Biochemist: What surface of the target does this nanobody cover?

Structural biologist: The target is a non-specific lipid-transfer protein from Dioscorea cayennensis subsp. rotundata. The nanobody lies across two helical stretches and an adjoining loop, where nonpolar side chains sit beside polar ones. All the structures and binding effects here are computed rather than measured, so they may be mistaken.

Biochemist: The target sequence is: MKTNIVTTKTTICTLLLLLLFSTSLHLSSAAATVTCNTITTEAAPCLGFITGKVPRPPAACCTGLKQIVKSGTTVTARRAICQCMKNAIKEFPGVKEKFLSQLPKACHVSVSFPISSHTNCNKVH

The starting nanobody is: QVQLVESGGGLVQPGGRLRLSCAASGFSGFILEYQWYRQSPGTERELVAAINPADGKIDYGDSVKGRFTISRDNAKTTVYLEMNSLKPEDTATYYCSAKPRKGQYWGRGTQVTVSS

A model of the two together, with the target as the first chain:
């Protein structure tokens, strides 16, 4: 009788902890991650405009930029996006700061930080 | 760490269908082209399909035109190869490849076998 009561309580507690960990891990996995791979993939259609090879951003560029902005749901996400874009811009020759600065207006998209190779991403709110 | 992981290969009868997936991760810069290649033993790798994310241009190898379709998901970090009307000649290891500004990266491949 005594061992059955203790075993039952231990089993219920273990199952509840496993459910909590499983739920927490699943939600964290699903909700938290902004990756540079995603950001640069969505921004790739903008390369012709920001290098000055085409006079206007293509529709795919503006769609991608809108999706990037939507993924910036927290300060942490917005700073990660800022750093991904900054690093990708710095490593791609031919990008012009003039065209980068025009991009949000040309796509009719509001951004919470300047799109630039010089932005201080740690100060993004 | 850069990774390309292929999946969806298997054994299928002639005239069958398969959909290959390639999950890309760990890239920090722009990817300028995704590609599918295939290789049978004793042959060189051959281009099957390519997609340029920057301008949306798609290329196919002559032997697969009209039967295979390359595409990307909504987040565009997964690349697909939809293979229809499969033939024994399509039997090969299929490799996903990605070209950022510098270099070319490869997955480990997935086997497709078309046999009665």

Numbering runs sequentially along each chain, with no antibody scheme. Where do the two meet at the start?

Structural biologist: In the binder's CDR1, the backbones of F27 and G29 hydrogen-bond to target N37 and T40, respectively. Binder F30 sits among target T40, A43, A44, L47, A88 and F92, and binder L32 also touches F92. Framework A24 and T77 meet target N37, while R101 in CDR3 reaches target E91, F92 and P93.

Biochemist: That is our first working design, then. What does F30->Y do?

Structural biologist: It gives a much poorer predicted binder, with no reliable placement on the target. Tyrosine adds only a hydroxyl, but the phenylalanine's surroundings are mostly nonpolar. I infer that the hydroxyl lacks either room or a hydrogen-bond partner. F30 stays.

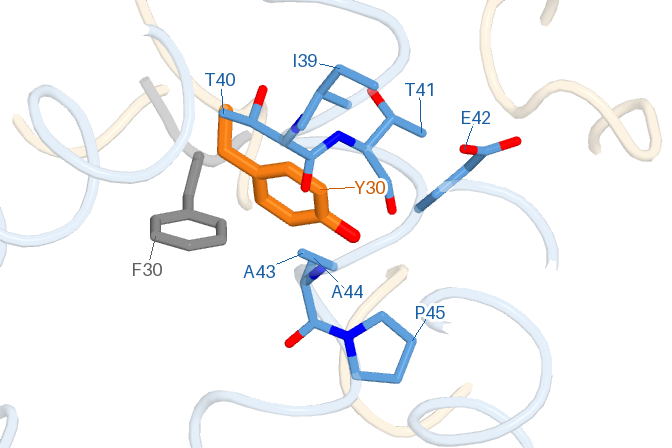
F30->Y laid onto the earlier pose near target T40, A43 and A44, with the old side chain gray, the new one orange and target residues blue. These views use one predicted model apiece and draw its polar contacts as dashes; only those that persist from model to model count as bonds in the text.

Biochemist: And S28->T, in the same loop?

Structural biologist: The swap is predicted to be tolerated, with no real change. Serine only grazes target C36, T40 and A88, whereas threonine, with its extra methyl, rests against C36. That contact brings no evident advantage, so the working design keeps serine.

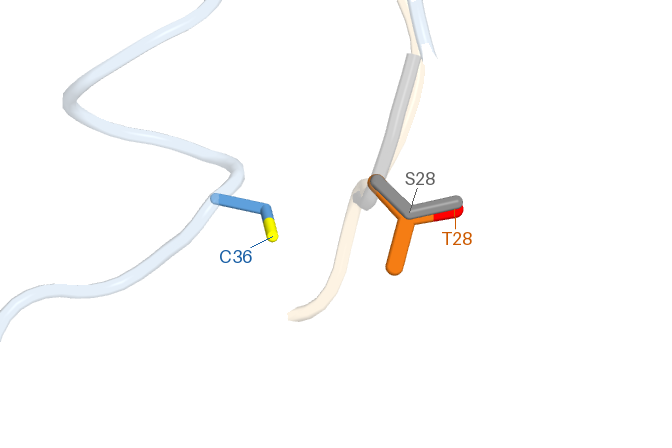
S28->T beside target C36.

Biochemist: What about R101->P in CDR3?

Structural biologist: Predicted binding is about the same. Proline gives up arginine's hydrogen bond to the backbone of target E91 but still lies against F92 and P93. This suggests that the hydrogen bond contributes little, perhaps because water competes for it. The swap is not carried forward.

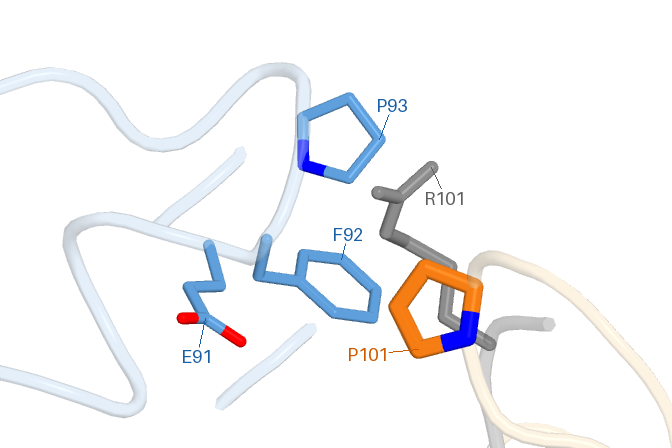
R101->P with target E91, F92 and P93.

Biochemist: How does F27->L + S28->M + L32->M fare?

Structural biologist: It is neither a better nor a poorer predicted binder. Binder L27 keeps the backbone hydrogen bond to target N37, which needs no particular side chain, and also leans on that residue. Binder M28 meets target C36, and binder M32 takes over the contact with target F92. Meanwhile, binder R101 loses its bond to target E91. Gains and losses could be cancelling, and the working design is unchanged.

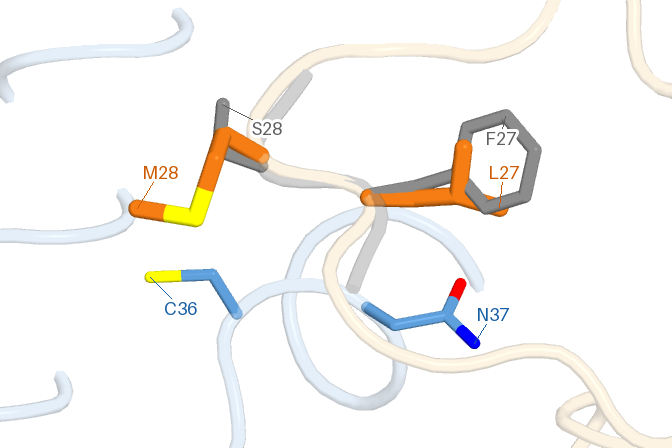
F27->L + S28->M near target C36 and N37.

Biochemist: What happens with A54->V in CDR2?

Structural biologist: That makes a better predicted binder. Alanine only brushes target A44 and P45, while valine settles against A44 and L47. Both of these also touch binder F30, so the added methyl groups probably extend the same hydrophobic patch. V54 joins the working design.

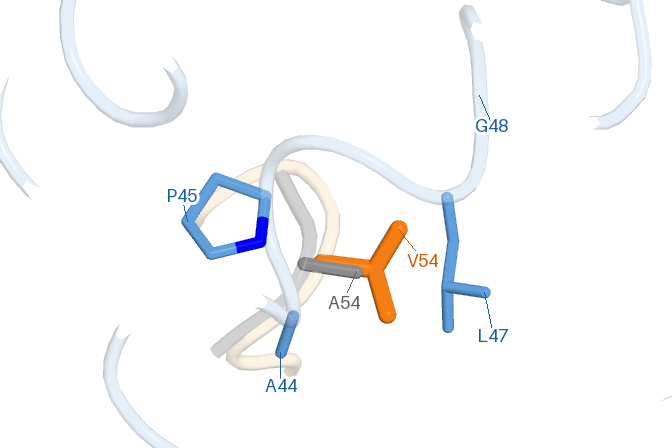
A54->V with target A44, P45, L47 and G48.

Biochemist: On that background, what of S28->G + F30->P + L32->I?

Structural biologist: The combination is predicted to be severely damaging, and no dependable complex emerges. It removes the aromatic ring from between the target helices, reshapes the side chain touching target F92, and alters the backbone freedom of CDR1. Any of those could contribute, and none of the swaps is kept.

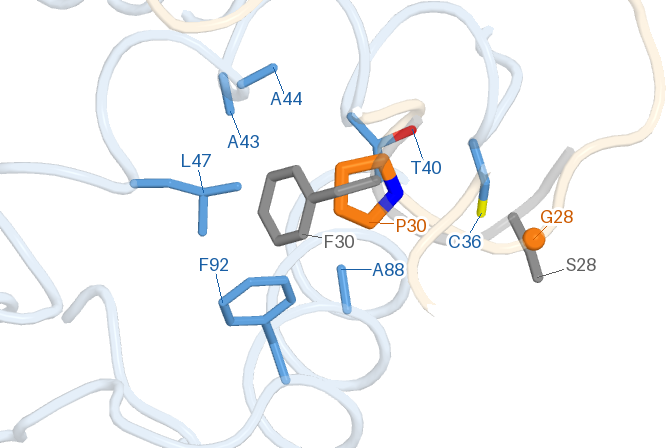
S28->G + F30->P laid onto the earlier pose, near target C36, T40, L47 and F92.

Biochemist: The next trial is G29->Y + P53->L + R101->T. How does it come out?

Structural biologist: It is a much better predicted binder and becomes the working design. In CDR1, Y29 keeps glycine's backbone hydrogen bond to target T40. In CDR2, L53 only skims the target around A44 and P45, much as proline does. In CDR3, T101 holds on to target P93 but gives up arginine's contacts with E91 and F92.

Those local contacts hardly explain the gain, but CDR1 also shifts its grip. Binder G26 replaces A24 as a backbone partner of target N37, binder F27 now presses on N37, and binder S28 on target C36. The loop may be better seated, though no single swap can take the credit.

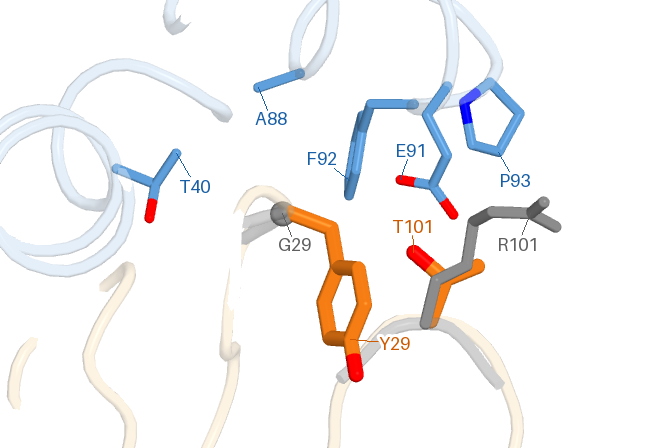
G29->Y + R101->T with target T40, A88, E91, F92 and P93.

Biochemist: From there, what does S28->Q + L53->Y + V54->I do?

Structural biologist: It is predicted to be very damaging. Binder Q28 draws back from target C36, binder Y53 meets target T41, and binder I54 still touches target L47. Elsewhere, the binder's G26 loses target N37, its N74 loses target T41, and its T101 trades target P93 for F92, although its Y29 gains target E91. The bulkier side chains may together displace the nanobody. All are dropped.

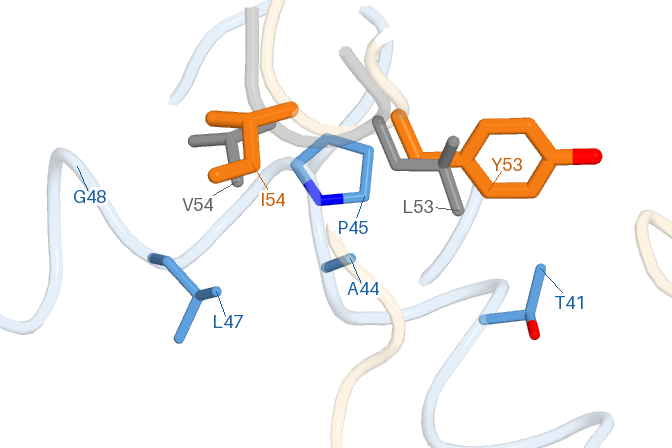
L53->Y + V54->I near target T41, A44, P45 and L47.

Biochemist: What about F30->L alone?

Structural biologist: A far poorer predicted binder results, with no trustworthy bound arrangement. Leucine is hydrophobic too, but smaller and not flat. Hydrophobicity alone seems insufficient, and the ring is probably needed to span the space from target T40 to F92. Phenylalanine remains.

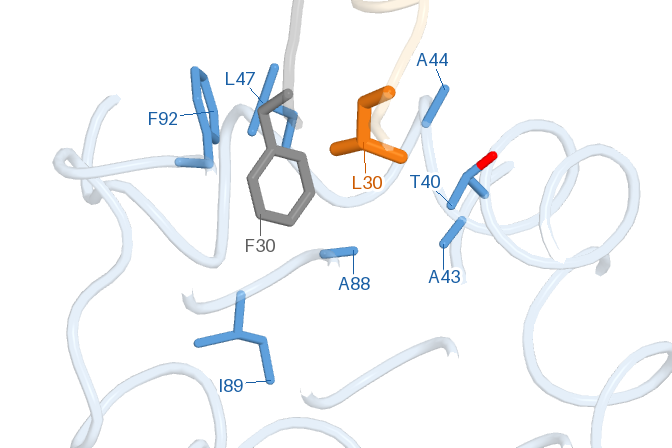
F30->L among target T40, A43, A44, L47, A88 and F92.

Biochemist: And its neighbour, I31->Q?

Structural biologist: This swap is predicted to be damaging, though less severely. Isoleucine scarcely reaches target A44, while glutamine lies against target T41. Binder Y29 and F30 pick up target E91 and I89, respectively, but F30 loses target A44 and binder S28 loses target C36. The bond to target N37 also reverts from binder G26 to A24. I31 may help shape the loop despite its slight contact, and it stays.

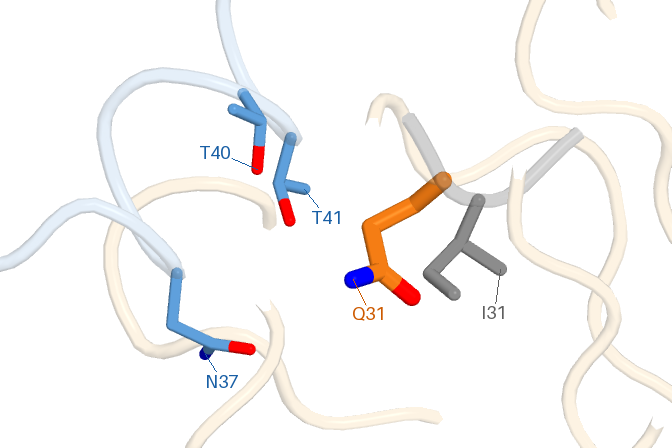
I31->Q with target N37, T40 and T41.

Biochemist: How does S28->H compare with the working design?

Structural biologist: It is a much poorer predicted binder and is set aside. Histidine still touches target C36, but target N37 now hydrogen-bonds to framework A24 and T77 instead of binder G26. Size alone is a doubtful explanation, since threonine, and methionine in a combination, are tolerated in the starting design. The reseated loop may be less accommodating.

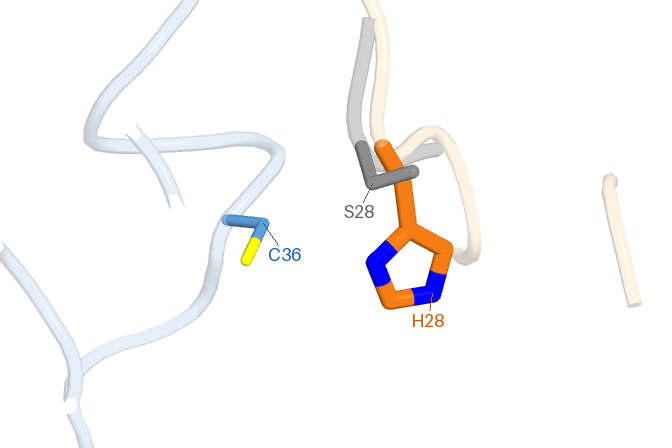
S28->H beside target C36.

Biochemist: What does L32->M do by itself?

Structural biologist: Here it is predicted to be strongly damaging, so leucine stays. Either side chain touches target F92, but with methionine, binder S28 leaves target C36 and target N37 switches from binder G26 to A24. The same swap is tolerated in the earlier combination, so its effect seems to depend on the surrounding sequence.

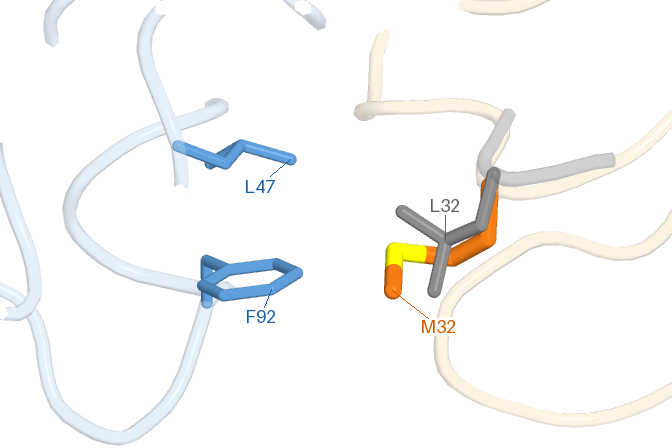
L32->M with target L47 and F92.

Biochemist: And F30->S + L32->K + V54->T?

Structural biologist: That is a far poorer predicted binder, which cannot be placed with confidence and is not kept. Nonpolar side chains covering the patch around target L47 and F92 all become polar or charged. Burying such groups without partners is costly, which is a plausible cause, though the trial cannot separate the swaps.

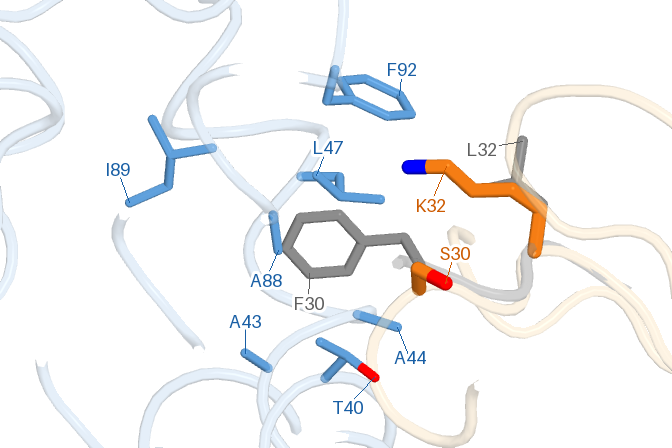
F30->S + L32->K laid onto the earlier pose, near target A43, L47, A88 and F92.

Biochemist: Back in CDR3, what comes of T101->G?

Structural biologist: The predicted damage is large. Threonine rests on target P93, whereas glycine makes no lasting contact. Binder S28 and N74 also lose target C36 and T41, respectively, although binder Y29 gains target E91. Arginine, proline and threonine at this position can all reach target P93, so I suspect that contact steadies this edge of the interface. T101 is retained.

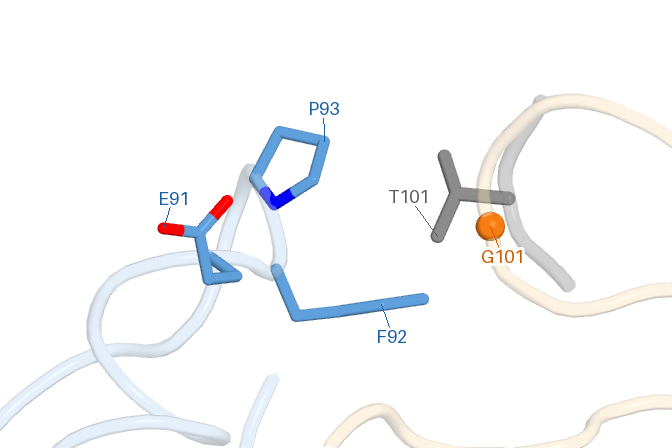
T101->G near target E91, F92 and P93.

Biochemist: What is the outcome for L32->F?

Structural biologist: It makes a much poorer predicted binder. Leucine's contact with target F92 gives way to a complex too uncertain to interpret. Aromatic rings can pair favourably, but there may be no room for another beside binder F30. The working design keeps L32.

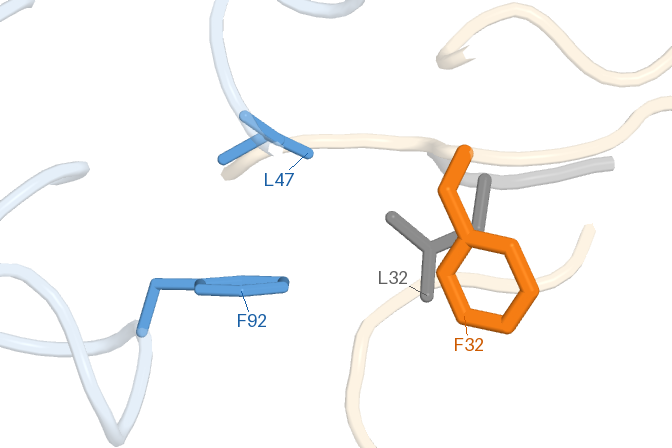
L32->F with target L47 and F92.

Biochemist: How about F27->T + V54->M + T101->K?

Structural biologist: Together they are predicted to be highly damaging, and they are discarded. The original residues touch target N37, L47 and P93, respectively, so every CDR has a contact altered at once. With no credible bound structure, I cannot assign the loss to any one swap.

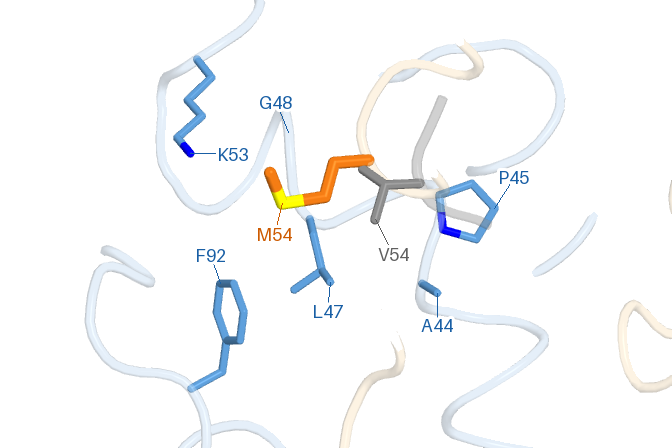
V54->M near target A44, P45, L47, G48 and F92.

Biochemist: What does F30->V give?

Structural biologist: A far poorer predicted binder, with no settled position on the target. Valine is short and branches close to the backbone, so it probably leaves much of the ring's space empty. That agrees with the leucine result, and F30 stays.

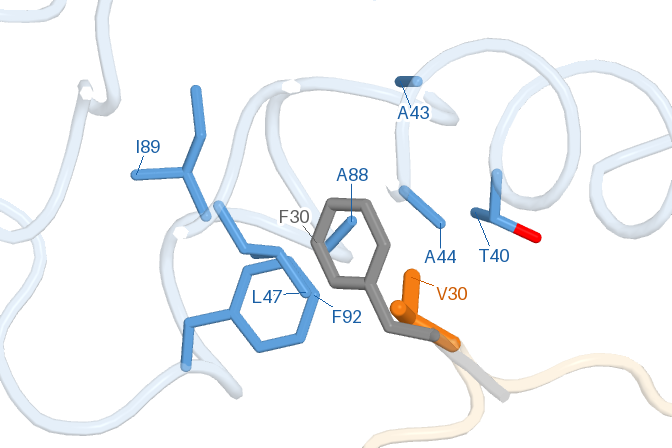
F30->V among target T40, A43, A44, L47, A88 and F92.

Biochemist: And F30->W + L32->I + L53->V?

Structural biologist: This set is predicted to be severely damaging, again without a convincing complex, and is not adopted. Tryptophan is aromatic but may be too large for the hollow between the target helices. That would fit the tyrosine result, but the accompanying swaps could also be responsible.

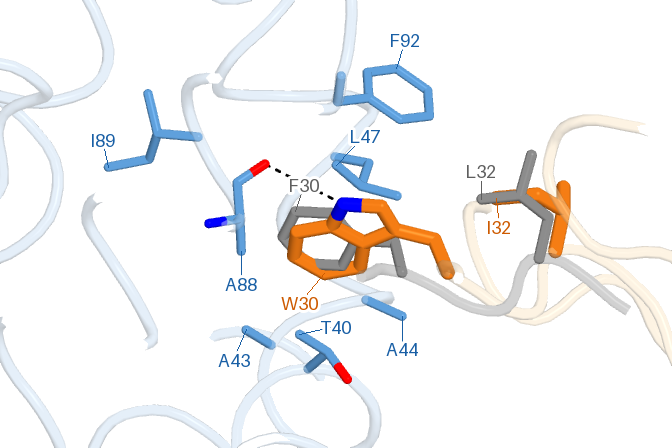
F30->W + L32->I with target T40, A44, L47, A88, I89 and F92.

Biochemist: Which design comes out best overall?

Structural biologist: The one carrying G29->Y + P53->L + A54->V + R101->T. It is a much better predicted binder than the start, and its interface is modelled with confidence.

Its sequence is: QVQLVESGGGLVQPGGRLRLSCAASGFSYFILEYQWYRQSPGTERELVAAINLVDGKIDYGDSVKGRFTISRDNAKTTVYLEMNSLKPEDTATYYCSAKPTKGQYWGRGTQVTVSS

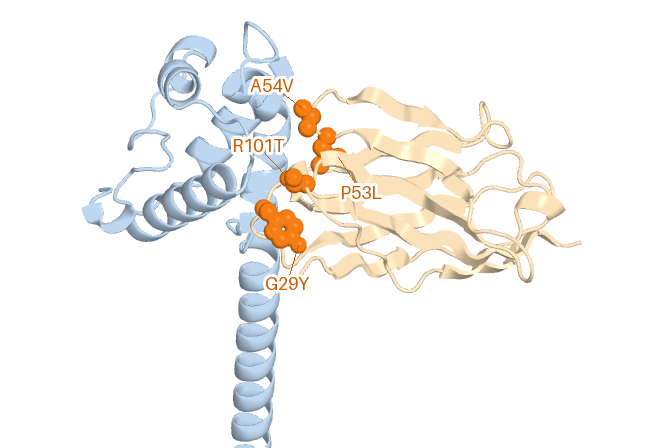
The whole final complex, with the target pale blue, the binder pale orange and the side chains that differ from the start as orange spheres.

Biochemist: So what does this target want from a binder?

Structural biologist: The predictions favor phenylalanine at binder position 30, set among target T40, A43, A44, L47, A88 and F92. Around it they favor moderately sized aliphatic side chains, with binder L32 on target F92 and binder V54 on target L47. At the polar rim, the backbone of binder G26, F27 and Y29 hydrogen-bonds to target N37 and T40, while the small binder S28 rests on target C36. Binder position 101 appears to need a side chain that reaches target P93. The binder's Y29, L53 and T101 are supported as a set, and its I31 is worth keeping.

They disfavor smaller, larger or more polar replacements for binder F30 and, in the final design, methionine or phenylalanine at 32, histidine at 28 and glycine at 101. An added contact is no assurance of better predicted binding, especially when CDR1 loses others in exchange.